The nanobody covered a surface of a plasmid stabilization system protein from the PVC group, formed by the N-terminal strand and two helices. Leucine and valine side chains made much of this surface hydrophobic, with a threonine among them and charged residues nearby.

Target sequence: MNVQLSGEAERDLLNGVAFYDGGDRHAGDHFLESLTTDLRSLSFLGGVHAMRHGYHCMSASRFPFAIYYAVDSGSIFVIAILDERRDPGWIANRLQLG

Starting nanobody: EVQLVESGGGLVQAGGSLRLSCAASGFDINIEYMGWYRQAPGKQRVVVASIYLSTYTKYPDSVKGRFTISRDNAKNTVYLQMNSLKPEDTAVYYCAKELGYYSPYVDHWGQGTQVTVSS

Predicted starting complex, target first:
Amino acid sequence: MNVQLSGEAERDLLNGVAFYDGGDRHAGDHFLESLTTDLRSLSFLGGVHAMRHGYHCMSASRFPFAIYYAVDSGSIFVIAILDERRDPGWIANRLQLG
Amino acid sequence: EVQLVESGGGLVQAGGSLRLSCAASGFDINIEYMGWYRQAPGKQRVVVASIYLSTYTKYPDSVKGRFTISRDNAKNTVYLQMNSLKPEDTAVYYCAKELGYYSPYVDHWGQGTQVTVSS
Repeated sequence: MNVQLSGEAERDLLNGVAFYDGGDRHAGDHFLESLTTDLRSLSFLGGVHAMRHGYHCMSASRFPFAIYYAVDSGSIFVIAILDERRDPGWIANRLQLG
Repeated sequence: EVQLVESGGGLVQAGGSLRLSCAASGFDINIEYMGWYRQAPGKQRVVVASIYLSTYTKYPDSVKGRFTISRDNAKNTVYLQMNSLKPEDTAVYYCAKELGYYSPYVDHWGQGTQVTVSS
């Protein structure tokens, strides 16, 4: 299946890179590579994850992030990549607005 | 099967510009690391641009400010805009599907396109 990111999901991913780079010069790079591997797995695992807030939710393998996505006509559309430790109300609001 | 086909190389005068294209097939470039590499005669193949997603780009100092990598997901194509070309930019330019942003490993190479910059 084809995996696509929304503009907001791209921003989420790059914000995560910036967050981890603030702590360790190479930590953002490791975050990006790990999350990319997780995103690639959706090409064959897309649709198998439980729903949260109206979207499929895959936990990242090495970081406390969740990948929220929809499946449409054999394509996977990632709408958000969010730190699982954020305020639950904020997460719900972000996913409701798209 | 994965294929990368470069085009747009040629002969250009110093100070000129050239735009390379890399048409990808057998996979979607959407969430892949893509790059441009070059190899001058007798030298190692070295990276000159990498791109991930729409805007996450990386360039070595030797080309920063002169070269711009971009992509068009709808055409499954990666581009390299080369400005202010110098004779030392003369090389075979290769499109690459990379394993990771900071990984030295390339998963697939294109066939290459020659760029020759004359004085």

All structures were computer models, and the effects on binding were predicted from them rather than measured. Numbering is sequential along each chain and follows no antibody scheme. Residues belong to the binder unless marked as the target's. Each trial was built on and compared with the best design so far, termed the parent sequence.

Trial 1, Glu32→Arg + Thr55→Val, replaced a CDR1 glutamate salt-bridged to target Arg40 and a CDR2 threonine that grazed target Glu10 and Leu14. Predicted affinity fell sharply, and no reliable binding pose emerged. Repulsion between the two arginines was a likely cause, although the replacements were not separated.

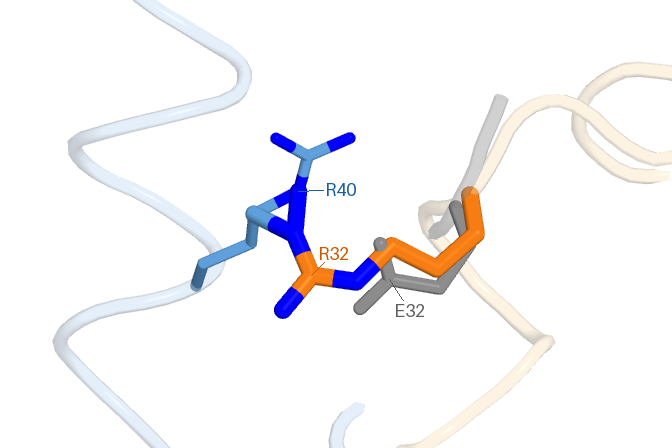
Glu32→Arg beside target Arg40, with the old side chain in gray, the new one in orange and the target in blue. Only one of the repeated predictions is pictured each time, with dashes for its possible hydrogen bonds; the discussion ignores those that don't recur across predictions.

Trial 2 combined Ser54→Arg + Tyr56→Asp + Ser103→Tyr. Ser54 had hydrogen-bonded to target Glu10, Tyr56 had rested against target Leu14 and Leu32, and Ser103 in CDR3 had no consistent partner. Predicted affinity was lower and the pose uncertain. Aspartate probably suited the leucines poorly, and arginine may have been too long to reproduce the serine's bonds.

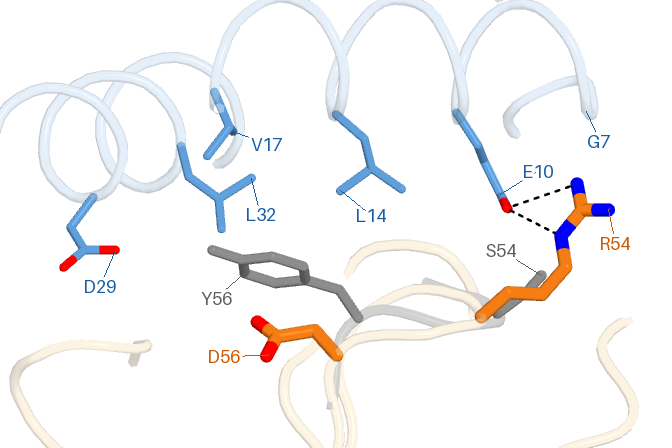
Tyr56→Asp and Ser54→Arg near target Glu10, Leu14 and Leu32.

In trial 3, Asp28→Gln + Ile31→Val altered CDR1, where Asp28 lay against target Asn2 and Ile31 against target Val3, Leu39 and Arg40. The pair was predicted to be neutral and was not kept. Gln28 only brushed target Asn2, while Val31 met target Arg40 through packing and a backbone hydrogen bond, and Glu32 added packing there. These gains may have offset the lost hydrophobic contacts.

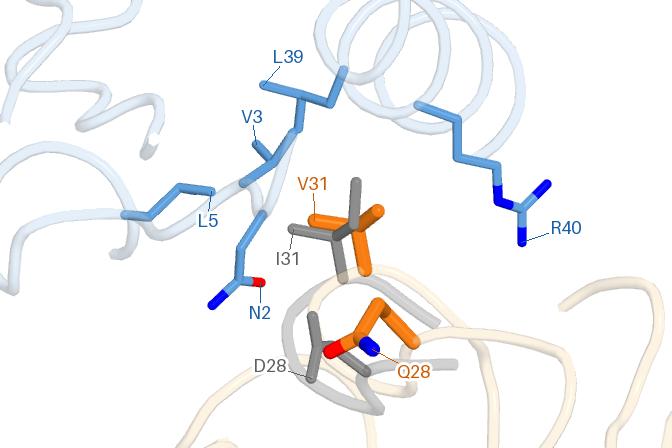
Ile31→Val and Asp28→Gln with target Asn2, Val3, Leu39 and Arg40.

Trial 4 introduced Tyr33→Lys + Leu53→Ile. Tyr33 in CDR1 had packed against and hydrogen-bonded to target Thr36, and Leu53 in CDR2 had contacted target Leu5 and Glu10. Predicted affinity fell, leaving no dependable pose. Either the loss of the ring or isoleucine's different branching could have disturbed the fit.

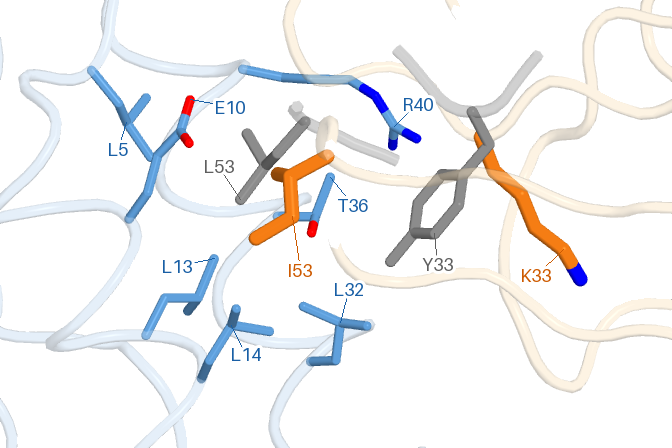
Leu53→Ile and Tyr33→Lys near target Leu5, Glu10 and Thr36.

Trial 5, Tyr102→Phe + Ser103→Glu, changed a CDR3 tyrosine that touched and hydrogen-bonded to target Asp29, along with its unengaged neighbor. Predicted affinity was essentially unchanged, and the parent sequence stood. Phe102 kept the packing without the hydrogen bond, Glu103 found no steady partner, and Ser54 lost its backbone bond with target Glu10. The tyrosine hydroxyl appeared dispensable.

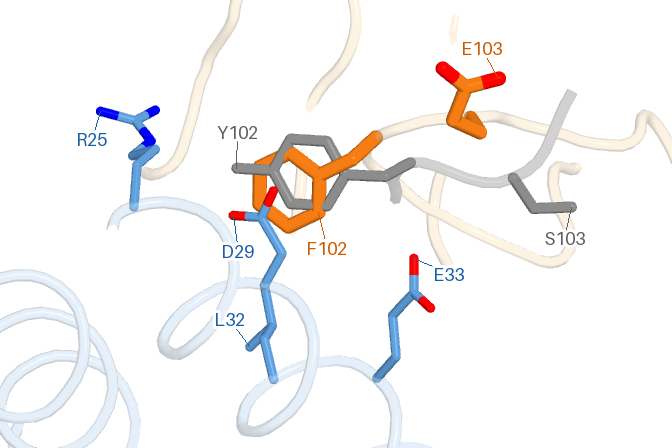
Tyr102→Phe and Ser103→Glu near target Arg25, Asp29 and Glu33.

Trial 6 tested Asp28→Thr + Tyr102→Phe, at the contacts with target Asn2 and Asp29, respectively. This was predicted to be neutral and was not carried forward. Both new side chains packed against the same partners as before, which may explain the tolerance.

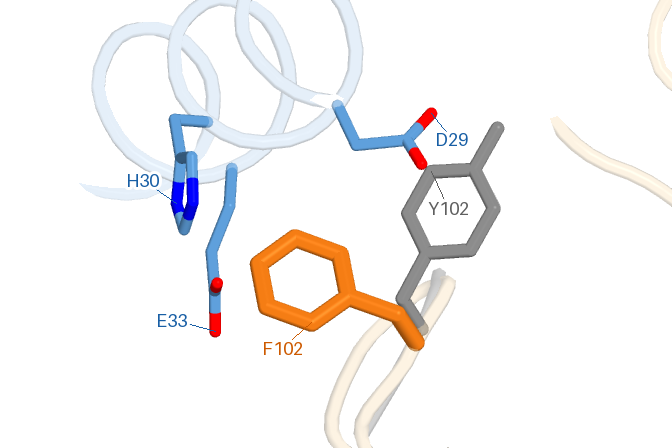
Tyr102→Phe beside target Asp29, His30 and Glu33.

Trial 7 comprised Ile31→Val + Gly100→Lys + Pro104→Gly. Ile31 had contacted target Val3, Leu39 and Arg40; in CDR3, Gly100 had skimmed target Glu33 and Pro104 had no lasting contact. Predicted affinity rose markedly, and the variant became the parent sequence. Val31 packed against target Arg40 and formed a backbone hydrogen bond with it, Lys100 scarcely reached target Glu33, Gly104 stayed unengaged, and Tyr102 stopped packing against target Asp29. Because Val31 had been part of a neutral pair in trial 3, altered CDR3 charge or flexibility may have contributed, but the contacts did not explain the gain.

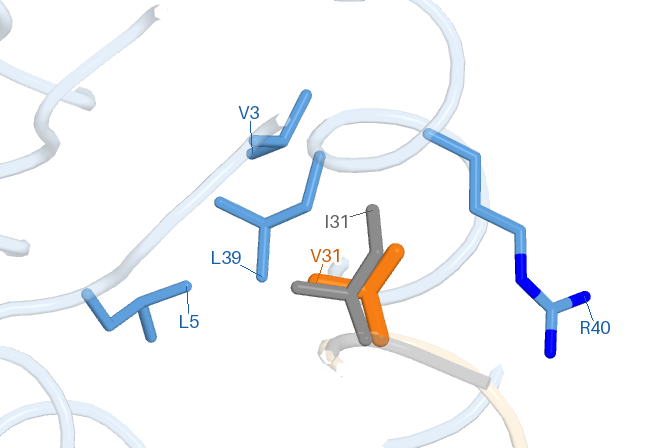
Ile31→Val among target Val3, Leu5, Leu39 and Arg40.

In trial 8, Leu53→Tyr + Thr55→Ser replaced the leucine now seated against target Leu5, Glu10 and Leu14, and the threonine at the edge of that patch. The combination was predicted to be strongly deleterious, with no reliable pose. Tyrosine may have been too bulky for the space that leucine filled.

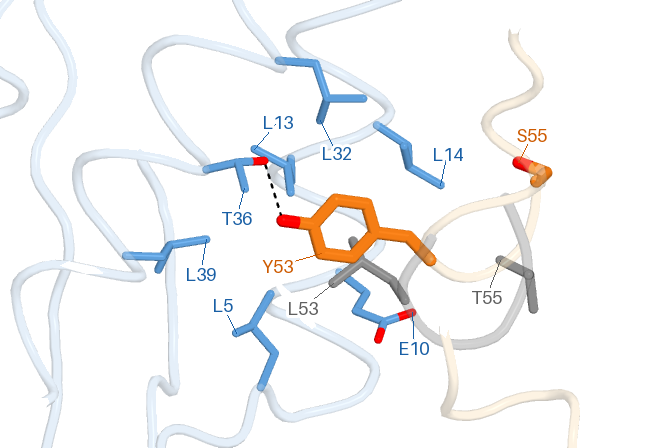
Leu53→Tyr and Thr55→Ser near target Leu5, Glu10 and Leu14.

Trial 9, Tyr33→Val + Leu53→Asn, changed the same leucine and the ring lying on target Thr36. Predicted affinity was much lower, and the binder could not be placed with confidence. Valine has less reach than tyrosine and asparagine is polar, so packing probably suffered at one or both sites.

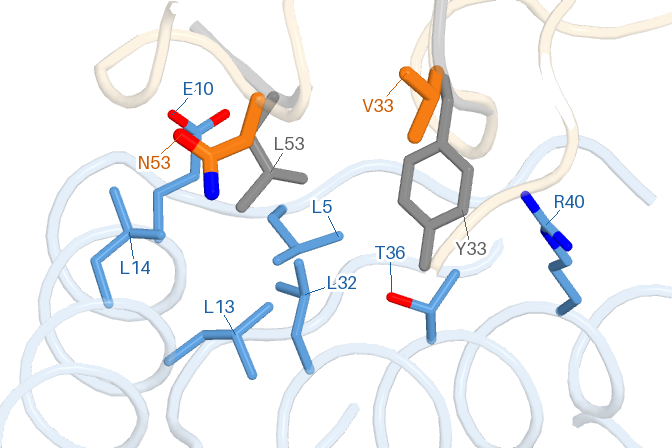
Leu53→Asn and Tyr33→Val, overlaid on the parent's pose, with target Leu5, Glu10, Leu14 and Thr36.

Trial 10 made the replacements Asn30→Phe + Leu53→Arg + Tyr56→Trp. Asn30 had hydrogen-bonded to the backbone of target Val3, while the other two together covered target Leu5, Glu10, Leu14 and Leu32. Predicted affinity fell steeply, and the pose was unresolved. Phenylalanine cannot form a side-chain hydrogen bond like asparagine's, and the larger CDR2 residues, one of them charged, may have fitted the leucines poorly.

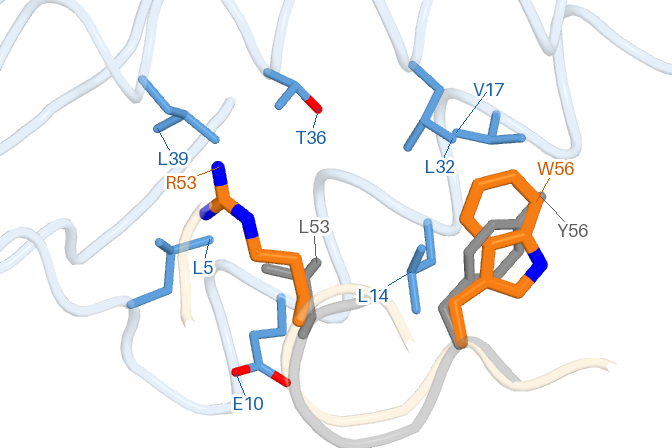
Leu53→Arg and Tyr56→Trp, overlaid on the parent's pose, with target Leu5, Glu10, Leu14 and Leu32.

Trial 11, Glu98→Gln + Tyr105→Asp, involved two CDR3 residues without persistent target contacts. Predicted affinity was higher, and both replacements entered the parent sequence. Neither new residue engaged the target steadily, so the contacts offered no explanation; an indirect effect on loop shape was possible.

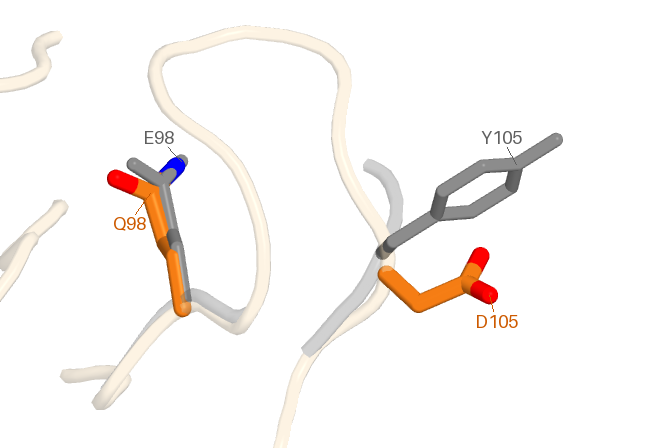
Glu98→Gln and Tyr105→Asp, with no target residue near enough to be drawn.

Trial 12 combined Val31→Tyr + Ser54→Tyr + Tyr101→Leu. Val31 and Ser54 had formed hydrogen bonds with target Arg40 and Glu10, respectively, and Tyr101 had lightly touched target Leu32. A large fall in predicted affinity followed, without a trustworthy pose. Rings in place of two small side chains may have kept the loops from approaching closely enough to form those bonds.

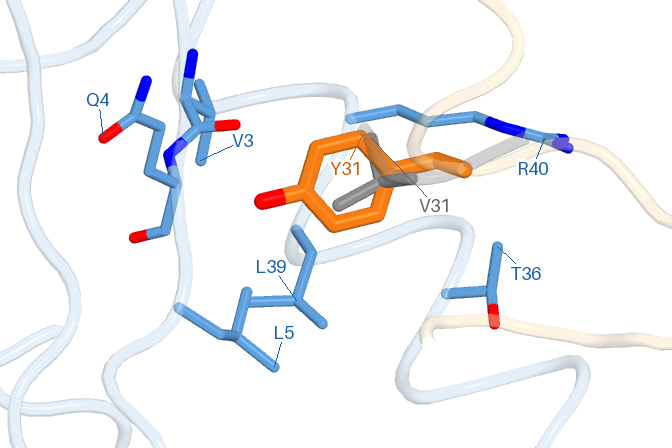
Val31→Tyr near target Val3, Leu39 and Arg40.

In trial 13, Asp28→Thr + Gln98→Glu replaced an aspartate then hydrogen-bonded to target Asn2 and restored glutamate at a position with no steady contact. Predicted affinity rose, making this the parent sequence. Thr28 packed against target Asn2, and Glu98 remained unengaged. Since Thr28 had been part of a neutral pair in trial 6, the gain could have reflected Glu98, the changed background or both.

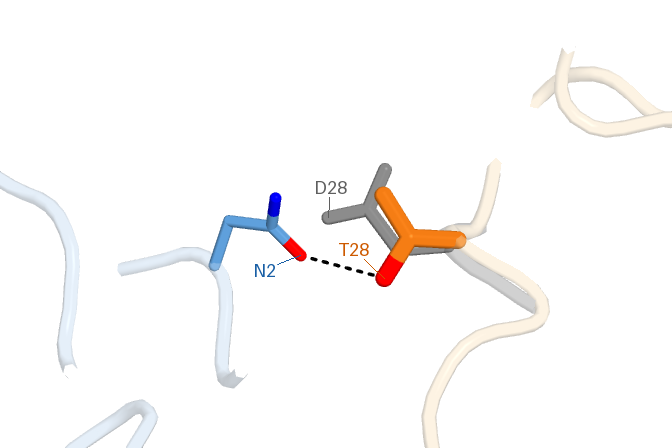
Asp28→Thr beside target Asn2.

Trial 14 tested Asn30→Glu + Tyr52→Met. Asn30 had bonded to the backbone of target Val3, and Tyr52 in CDR2 had lain across target Leu32 and Thr36, hydrogen-bonding to the latter. Predicted affinity was far lower. Glu30 instead contacted target Gln4 and bonded to the backbone of target Leu5, while Met52 kept the packing but lost the hydrogen bond. Glu32, Tyr33 and Tyr56 gained packing against target Arg40, Leu32 and Val17, respectively. The added contacts apparently could not make up for the original hydrogen bonds or the rigid ring.

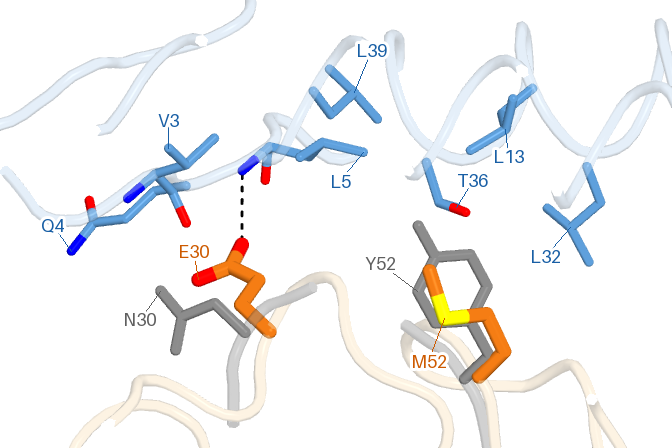
Tyr52→Met and Asn30→Glu with target Val3, Gln4, Leu5, Leu32 and Thr36.

Trial 15, Tyr33→His + Tyr52→Ile, exchanged both tyrosines that met target Thr36. It was predicted to be highly deleterious and yielded no dependable pose. The smaller side chains probably covered the helix less well, and isoleucine lacked a hydroxyl to bond to the threonine.

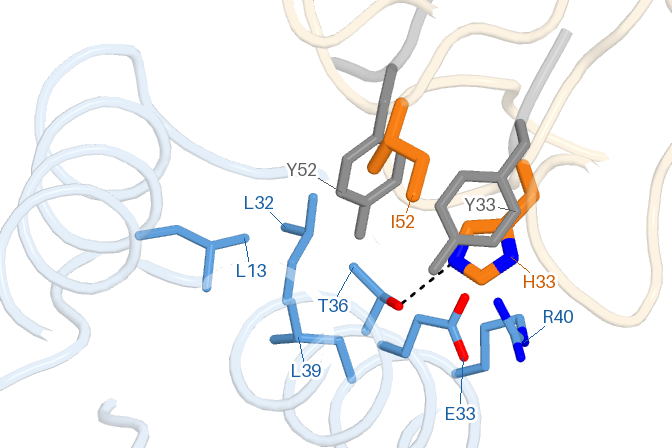
Tyr52→Ile and Tyr33→His near target Leu32 and Thr36.

Trial 16 applied Glu32→Ser + Leu53→Asn + Tyr56→Phe to the salt-bridge partner of target Arg40 and two residues bordering target Leu14. Predicted affinity fell greatly, and the binder's placement was uncertain. Loss of the charge pair and a polar amide among leucines were plausible causes; the effect of Phe56 could not be separated.

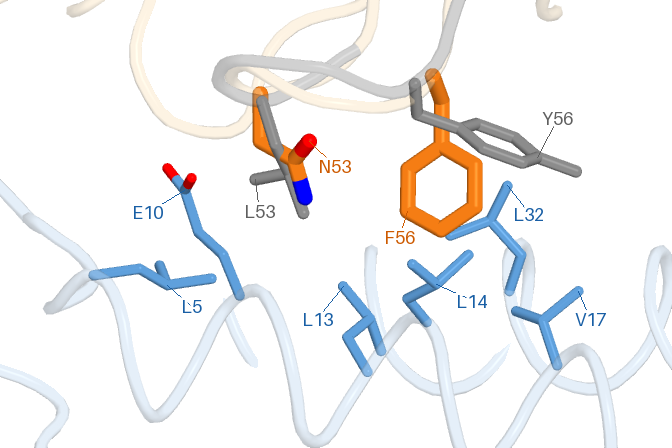
Tyr56→Phe and Leu53→Asn near target Leu5, Glu10, Leu14 and Leu32.

Trial 17, Tyr33→Val + Leu53→Ser + Tyr56→Phe, changed the same two CDR2 residues together with the CDR1 tyrosine on target Thr36. Predicted affinity was much lower, with no reliable pose. Shortening residues 33 and 53 probably left part of the target surface uncovered.

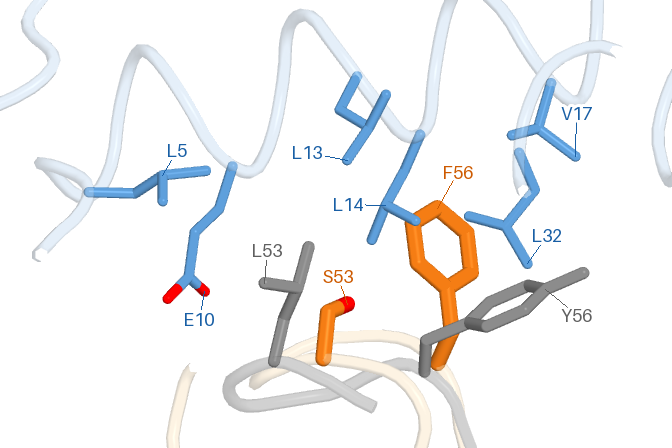
Leu53→Ser and Tyr56→Phe, overlaid on the parent's pose, with target Leu5, Glu10, Leu14 and Leu32.

The variant from trial 13 ranked highest overall. It differed from the start by Asp28→Thr + Ile31→Val + Gly100→Lys + Pro104→Gly + Tyr105→Asp, had far higher predicted affinity, and gave a confidently modelled interface.

Final nanobody: EVQLVESGGGLVQAGGSLRLSCAASGFTINVEYMGWYRQAPGKQRVVVASIYLSTYTKYPDSVKGRFTISRDNAKNTVYLQMNSLKPEDTAVYYCAKELKYYSGDVDHWGQGTQVTVSS

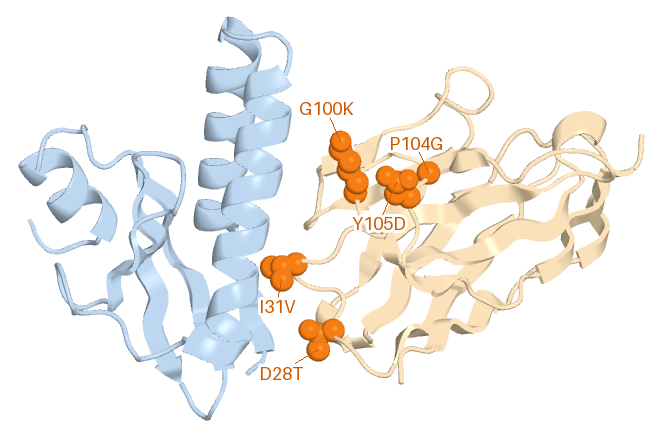
The final complex, with the target in pale blue, the binder in pale orange and side chains differing from the start as orange spheres.

The predictions favored an interface carried by CDR1 and CDR2, although every trial combined replacements, so individual preferences remained inferences. The nonpolar surface was best served by leucine at 53, against target Leu5 and Leu14, and by tyrosines at 33, 52 and 56, spread over target Thr36, Leu32 and Leu14. Around them, the favored residues were an acidic Glu32 for target Arg40, a small hydrogen-bonding Ser54 for target Glu10, Asn30 for the backbone of target Val3, and a compact aliphatic side chain at 31.

Predicted affinity was lower in variants that removed or reversed the charge at 32, put rings at 31 and 54, or replaced Asn30, Leu53 or any of those three tyrosines. Position 28 and CDR3 allowed more variation, and every predicted gain included a CDR3 replacement while leaving the central side chains intact.